Mutations in a nanobody designed against a Streptomyces varsoviensis acyl carrier protein

The target is an acyl carrier protein from Streptomyces varsoviensis, with the sequence: MVRDDIVDLMVSTFEVAPDDIRDDAGLEELGLDSMAQVELADRVGATLGLDIPEEEFTGNSTLGDIVEAVQRRQERQKEARSS

The starting nanobody, numbered sequentially rather than by an antibody scheme, is: QVQLVESGGGLVQAGGSLRLSCVVSGSTISDNLMGWYRQAPGKQRELVAAITGGGRTKYVDSVKGRFTISKDNAKKTVYLQMNSLKPEDTADYFCNLRSFGRGGLDVWGQGTQVTVSS

Co-folded model of the target and the binder:
Amino acid sequence: MVRDDIVDLMVSTFEVAPDDIRDDAGLEELGLDSMAQVELADRVGATLGLDIPEEEFTGNSTLGDIVEAVQRRQERQKEARSS
Amino acid sequence: QVQLVESGGGLVQAGGSLRLSCVVSGSTISDNLMGWYRQAPGKQRELVAAITGGGRTKYVDSVKGRFTISKDNAKKTVYLQMNSLKPEDTADYFCNLRSFGRGGLDVWGQGTQVTVSS
């Protein structure tokens, strides 16, 4: 779910080649420069209704890292709303 | 054609402040990603701060709490308020306008020099 949404944005908006996408691929390795990383975080946040801190999306982050970070944010938001 | 013109650089003592401006012509900025980069001699250009179309901001760790990016959509102007300046902030500062997707933009200004003396 989260992974699929992120991958869809990478392919559609940022034109990342689908064959290059792996969980251990770094964002810079996929051709996403610093500004692209900012935009990706913003669009992921908008798509999922989350406020994602900028440090979660760095050039050293892998796809797996950002999926995990976004899932953690989504769970935190769910817990806050249920209280 | 889209053009970006930076201003506000200069010589300042350590601990001082400067405010950079980037005026955009030929496009709006309300839906575009705006950024400030810097490049010191012999170093790679690095992102300093970014502001999204919706106003969300990002900063490199070395400037958090000292620098503030902002914009005025009506004036098509992006600002960088730089406080508590350090000699290591000395660099050419460049404004960048980005959009992503079909027909995406990637436009740079010519830069403005900031020199921080100890």
């Amino acid at each position: 779910m989260v992974r699929d949404d992120i991958v869809d944005l990478m392919v559609s908006t940022f034109e990342v080649a689908p064959d290059d996408i792996r969980d251990d691929a770094g964002l810079e390795e996929l051709g996403l420069d610093s500004m692209a990383q900012v935009e990706l975080a913003d669009r992921v946040g908008a798509t999922l209704g989350l406020d994602i801190p900028e440090e979660e999306f760095t050039g050293n982050s892998t796809l797996g890292d950002i999926v995990e970070a976004v899932q953690r944010r989504q769970e935190r938001q769910k817990e806050a709303r249920s209280s | 054609q889209v053009q970006l013109v930076e201003s506000g650089g200069g010589l300042v003592q350590a601990g001082g402040s400067l405010r950079l401006s980037c005026v955009v012509s030929g496009s709006t900025i309300s839906d575009n990603l705006m950024g400030w980069y810097r490049q010191a001699p012999g170093k790679q250009r690095e992102l300093v701060a970014a502001i999204t179309g919706g106003g969300r901001t990002k900063y490199v760790d070395s400037v958090k709490g000292r620098f503030t990016i902002s914009k005025d959509n009506a004036k098509k102007t992006v600002y960088l308020q730089m406080n508590s300046l350090k000699p290591e902030d000395t660099a050419d500062y460049f404004c960048n306008l980005r959009s992503f997707g079909r027909g995406g933009l990637d436009v740079w200004g010519q830069g403005t020099q900031v020199t921080v003396s100890s």

All structures and binding outcomes described here are computed predictions, not experimental measurements.

The first mutant carries Phe100Ile in the nanobody's CDR3 and is predicted to weaken binding relative to the starting design. Phe100 rests against target Phe14, Ala36 and Glu39, whereas the mutant cannot be placed reliably on the target. A short, branched side chain probably covers this patch less well than a flat ring. The starting design remains the current lead.

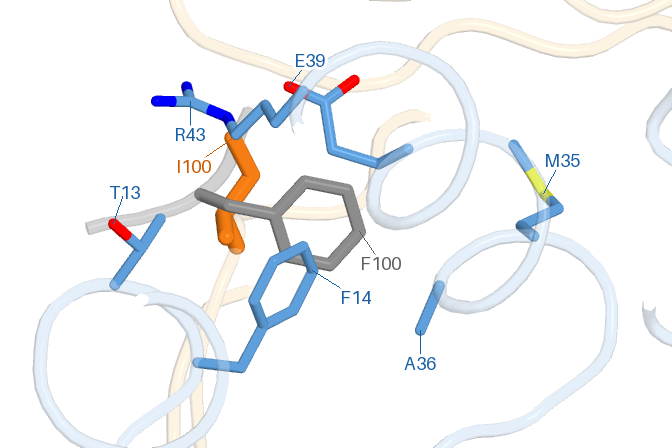
Phe100Ile near target Phe14, Ala36 and Glu39, with the old side chain in gray, the new one in orange and target residues in blue. Here and below, any dashes link polar atoms that lie close in one sampled model; some don't hold up in repeat predictions, and the text doesn't count them.

Thr52Ser, in CDR2, leaves the modelled interface about as good as before. Thr52 lies against target Asp42; serine keeps that contact and adds a hydrogen bond, while nanobody Arg56 also comes to touch Asp42. Either small hydroxyl side chain seems to suit this spot, and the current lead keeps threonine.

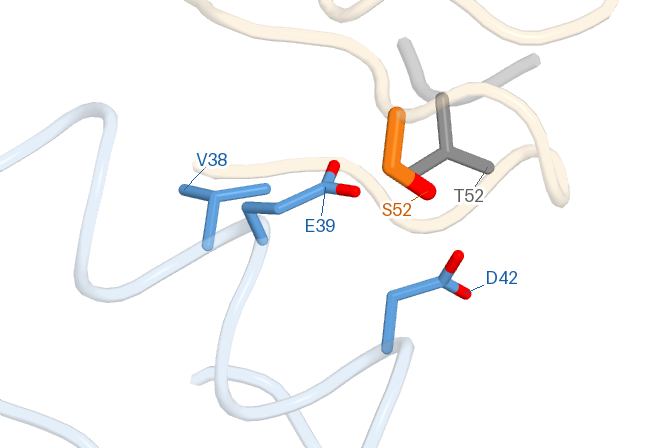
Thr52Ser beside target Val38, Glu39 and Asp42.

With Gly35Asp in CDR1 and Lys58Arg in CDR2, the modelled interface deteriorates sharply. Nanobody Gly35 only grazes target Met35, and Lys58 lies against target Val38 and Glu54; the mutant has no dependable bound arrangement. A carboxylate could be costly so close to a hydrophobic methionine, but this pair cannot separate the two effects. Neither mutation is kept.

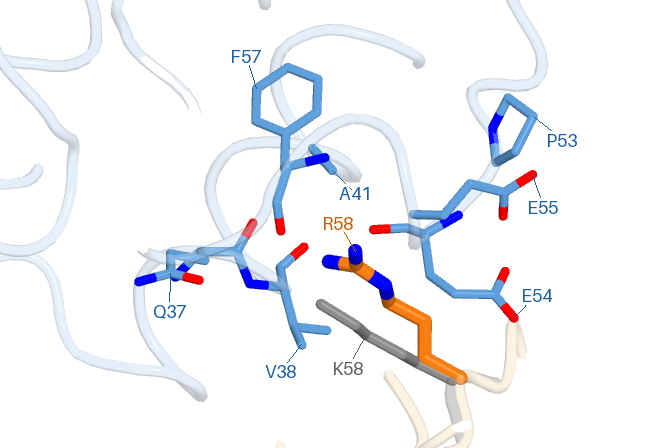
Lys58Arg laid onto the earlier design's pose, near target Gln37, Val38, Glu54 and Phe57.

Gly54Ser in CDR2, paired with Leu105Glu in CDR3, makes no appreciable difference to predicted binding. Gly54 has no persistent target contact, but Ser54 hydrogen-bonds to target Asp42, as nanobody Thr52 now does too. Position 105 stays out of steady contact with either side chain. The extra hydrogen bonds may do little more than replace those to water, and the current lead is unchanged.

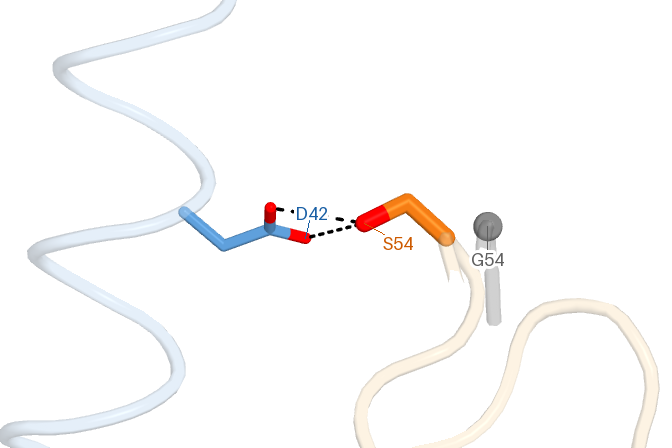
Gly54Ser beside target Asp42.

The CDR2 mutant Thr57Ala performs on a par with the current lead in silico. Thr57 only brushes target Glu54, and alanine makes no lasting contact. A salt bridge appears between nanobody Lys64 and target Glu55 without a net benefit. Position 57 seems peripheral, and the mutation is not adopted.

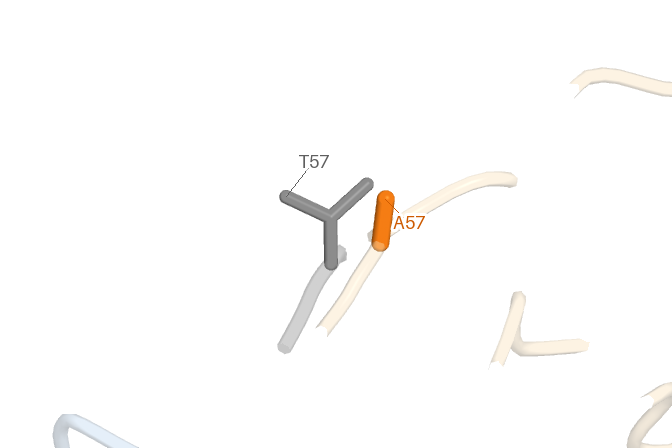
Thr57Ala, with no target residue close enough to be drawn.

Together, Arg98Thr and Phe100Leu in CDR3 are predicted to impair binding severely. Arg98 forms a salt bridge with target Asp33 and leans on target Met35, next to the patch covered by Phe100. The mutant gives up both the positive charge and the aromatic ring, and no convincing complex emerges. Either loss could be responsible, and both original residues stay.

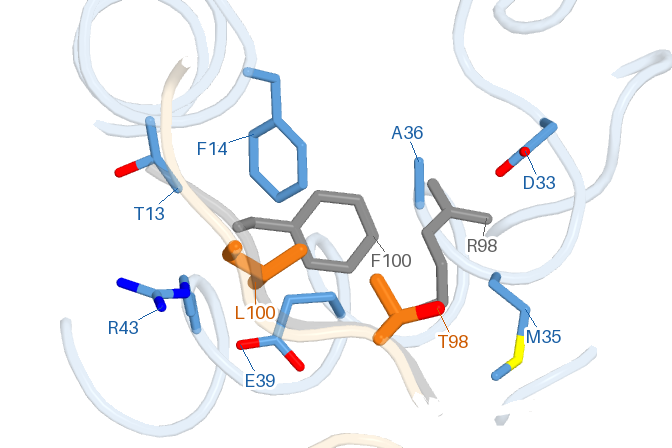
Phe100Leu and Arg98Thr laid onto the earlier design's pose, near target Phe14, Asp33, Met35 and Glu39.

The mutant combining Leu33Arg in CDR1 with Phe100Trp underperforms by a wide margin in silico. In the current lead, Leu33 touches target Met35 and Phe100 covers target Phe14, Ala36 and Glu39. The mutant's placement is too uncertain to assign new contacts. A long, charged side chain may fit poorly beside the methionine, though neither mutation is tested alone here. The pair is set aside.

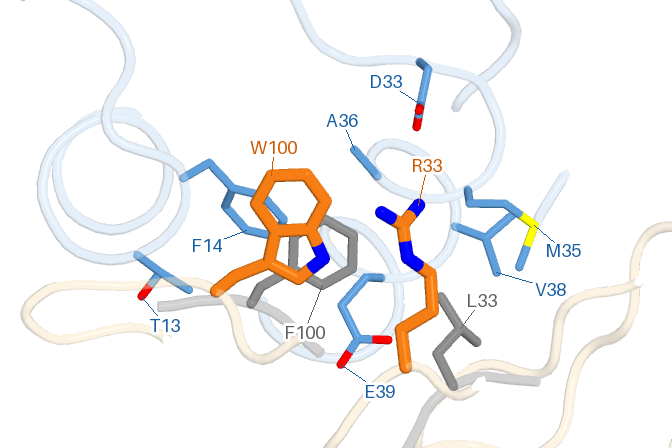
Phe100Trp and Leu33Arg near target Phe14, Met35, Val38 and Glu39.

Lys58Leu with Phe100Arg is predicted to weaken binding. Leucine removes a positive charge next to target Glu54, and arginine puts one where a ring met target Phe14 and Ala36. Both changes could plausibly hurt, but without a reliable model of the complex their shares are unknown. The starting design is still the current lead.

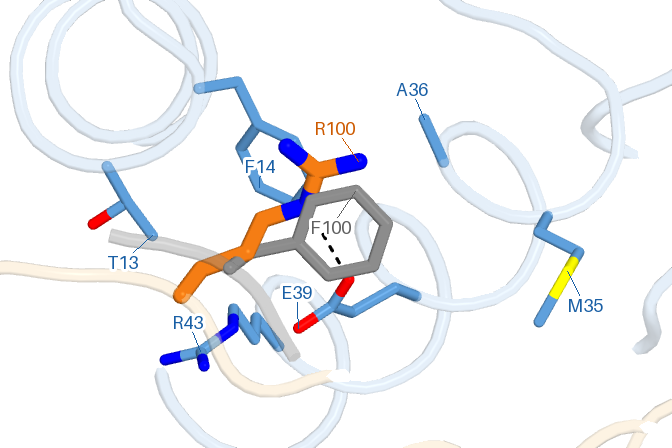
Phe100Arg near target Phe14, Ala36, Glu39 and Arg43.

When Asn96Leu and Phe100Trp are combined in CDR3, the modelled interface improves. Leu96 contacts target Met35 as asparagine did, but offers it a nonpolar surface. Trp100 retains the contacts with target Phe14, Ala36 and Glu39 and extends to Thr13. Elsewhere, nanobody Thr52 gains contacts with target Val38 and Glu39 and a hydrogen bond to Asp42, while nanobody Leu47 loses touch with target Ser34.

Better hydrophobic packing is a likely explanation, although the gain belongs to the pair. Since tryptophan is accommodated here, Leu33Arg becomes the likelier cause of the earlier setback. This mutant becomes the current lead.

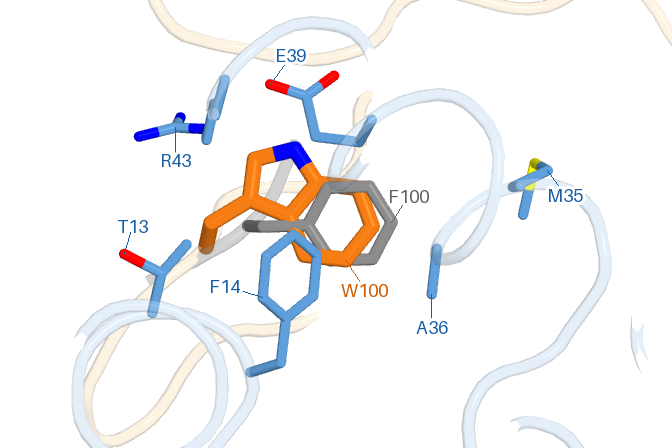
Phe100Trp against target Thr13, Phe14, Ala36 and Glu39.

Adding Leu33Ala and Gly54Arg is predicted to strengthen binding greatly. Gly54 hardly reaches target Asp42, whereas Arg54 forms a salt bridge with it and lies along both Asp42 and Ala46 on the target helix. Nanobody Arg56 gives up its own salt bridge to Asp42. Ala33 only skims target Met35 and Glu39, and Trp100 now reaches Met35, perhaps using room vacated by the leucine. Charge pairing and a closer fit may both contribute, and both mutations pass into the current lead.

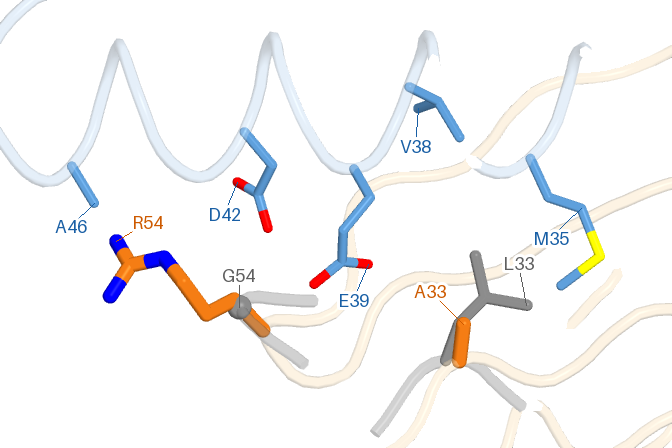
Gly54Arg and Leu33Ala near target Met35, Glu39, Asp42 and Ala46.

The modelled interface deteriorates markedly with Arg54Ala plus Gly101Lys in CDR3. Ala54 loses the salt bridge and the contact with target Ala46, keeping only a faint touch on Asp42, which pairs with nanobody Arg56 again. Gly101 makes a backbone-to-backbone hydrogen bond with target Thr13, but Lys101 has no stable contact, possibly because the loop needs glycine's conformational freedom. With two interactions lost at once, neither can take all the blame. The current lead stands.

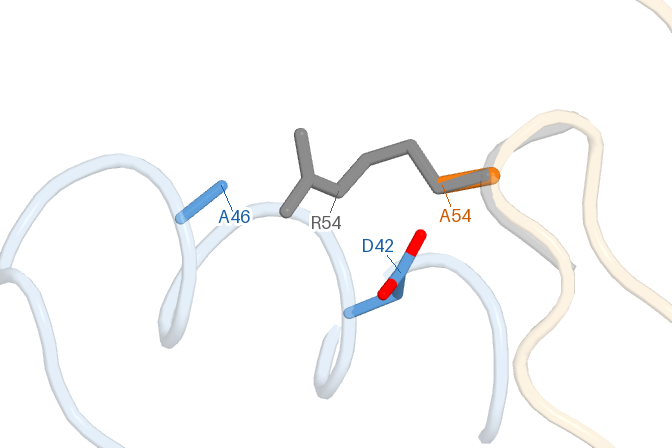
Arg54Ala near target Asp42 and Ala46.

Leu96Ile with Trp100Arg heavily underperforms the current lead in silico. Isoleucine preserves the contact with target Met35. Trp100, however, spans target Thr13, Phe14, Met35, Ala36 and Glu39 and hydrogen-bonds to Glu39, while Arg100 merely grazes target Glu15. The contacts point to the lost indole as the main cost, suggesting that positive charge cannot replace a ring here despite the nearby acids. Neither mutation is retained.

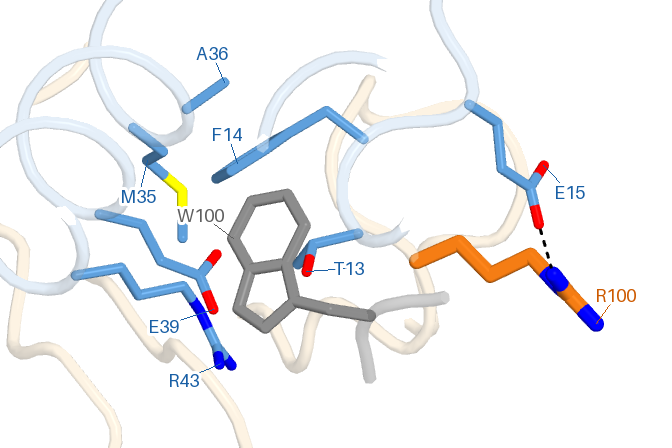
Trp100Arg near target Thr13, Phe14, Glu15, Met35 and Glu39.

Lys58Glu, combined with the reversion Trp100Phe, is predicted to impair binding. Glu58 keeps lysine's contact with target Val38 but brings a negative charge up to target Glu54. Phenylalanine covers most of the tryptophan's patch, losing Thr13 and the hydrogen bond to Glu39. Nanobody Tyr37 and Arg98 also come away from target Met35, and Arg56 from target Val38. In return, Leu47 regains target Ser34 and the backbone of nanobody Gly53 hydrogen-bonds to Glu39. Repulsion and the smaller ring probably outweigh these gains, and the current lead is kept.

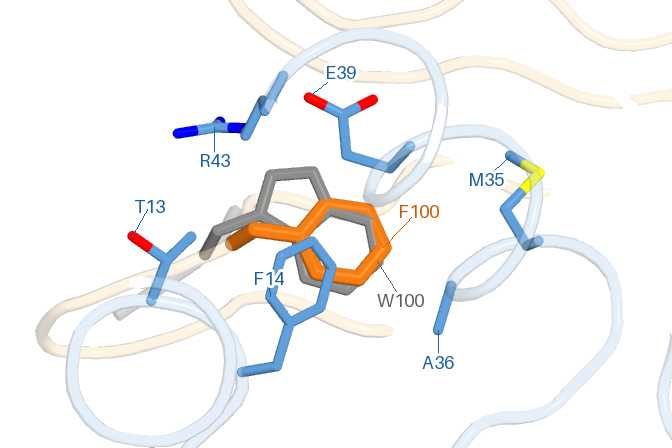
Trp100Phe near target Thr13, Phe14, Met35, Ala36 and Glu39.

On its own, Arg98Met is predicted to weaken binding drastically. Arginine pairs with target Asp33 while its hydrocarbon stem lies against target Met35; with methionine, no trustworthy complex is obtained. Methionine could supply similar packing but no charge, so the salt bridge appears central, in keeping with the earlier mutant containing Arg98Thr. Arg98 stays in the current lead.

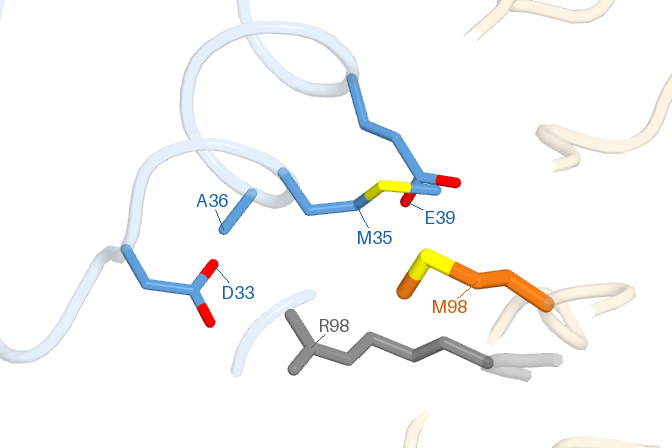
Arg98Met near target Asp33, Met35, Ala36 and Glu39.

Lys58Arg, now made alone, is predicted to improve binding. In the current lead, Lys58 contacts only target Val38. Arginine keeps that contact, lies against Glu54 and forms a salt bridge with it, and hydrogen-bonds to Gln37 and to the backbones of Ser34, Glu54 and Phe57, all on the target. Nanobody Leu47 recovers its contact with Ser34, while Arg56 loses Val38.

The broad guanidinium group can donate hydrogen bonds to more widely spaced partners than lysine's amine, which likely explains the gain. The result also casts suspicion on Gly35Asp in the earlier pairing, although the background differs. This mutant is the new current lead.

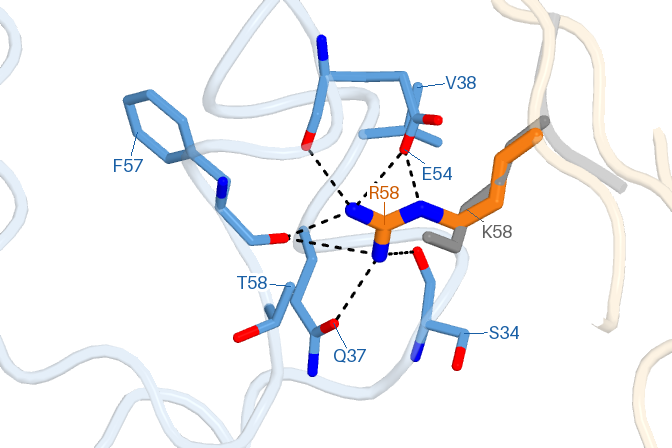
Lys58Arg among target Ser34, Gln37, Val38, Glu54 and Phe57.

The single mutant Trp100Asn falls far short in silico, substantially underperforming the current lead. Asparagine holds none of the tryptophan's contacts, and the neighboring Gly101 loses its backbone hydrogen bond to target Thr13. A new contact between nanobody Arg102 and target Glu15 does not compensate. The indole thus seems both to cover the patch and to hold the loop in place, and Trp100 is retained.

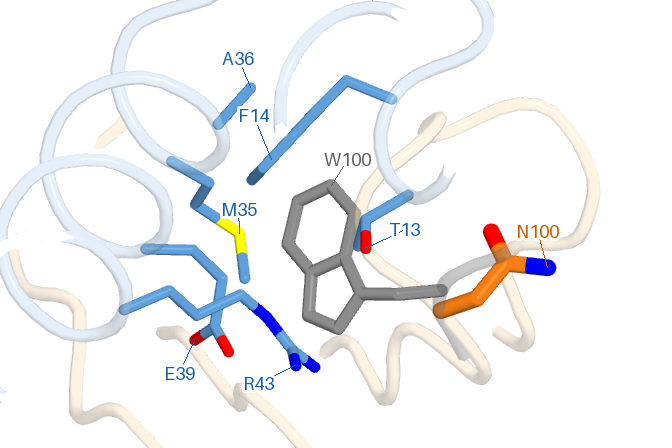
Trp100Asn near target Thr13, Phe14, Met35, Ala36 and Glu39.

The best design overall carries Leu33Ala, Gly54Arg, Lys58Arg, Asn96Leu and Phe100Trp. It is predicted to bind far better than the starting nanobody, and its interface is modelled with confidence. Its sequence is: QVQLVESGGGLVQAGGSLRLSCVVSGSTISDNAMGWYRQAPGKQRELVAAITGRGRTRYVDSVKGRFTISKDNAKKTVYLQMNSLKPEDTADYFCLLRSWGRGGLDVWGQGTQVTVSS

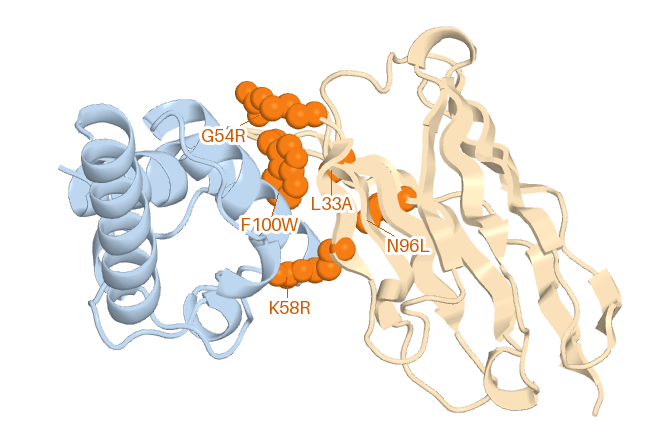
The final complex, with the target in pale blue, the nanobody in pale orange and side chains that differ from the start as orange spheres.

For this target, the predictions favor a hydrophobic core flanked by well-placed arginines. Target Met35 is enclosed by nanobody framework residues Tyr37 and Leu47, together with Leu96, the stem of Arg98 and Trp100. Position 100 calls for a large aromatic ring over target Thr13, Phe14 and Ala36, preferably tryptophan, which can also hydrogen-bond to Glu39. Nanobody Arg98, Arg54 and Arg58 pair with target Asp33, Asp42 and Glu54, respectively, with the evidence most direct at positions 98 and 58. A small hydroxyl side chain suits nanobody position 52, alanine is accommodated at 33, and Gly101 supplies a backbone link to target Thr13.

The predictions argue against nonaromatic residues at nanobody position 100 and against removing the charge at 98. More tentatively, since these mutations come only in pairs, they disfavor charged side chains at nanobody positions 33 and 35 beside the target methionine, an acid at 58, and replacement of Arg54 or Gly101. Extra hydrogen bonds or salt bridges do not by themselves ensure better predicted binding; the favored side chains also pack against the surface they reach.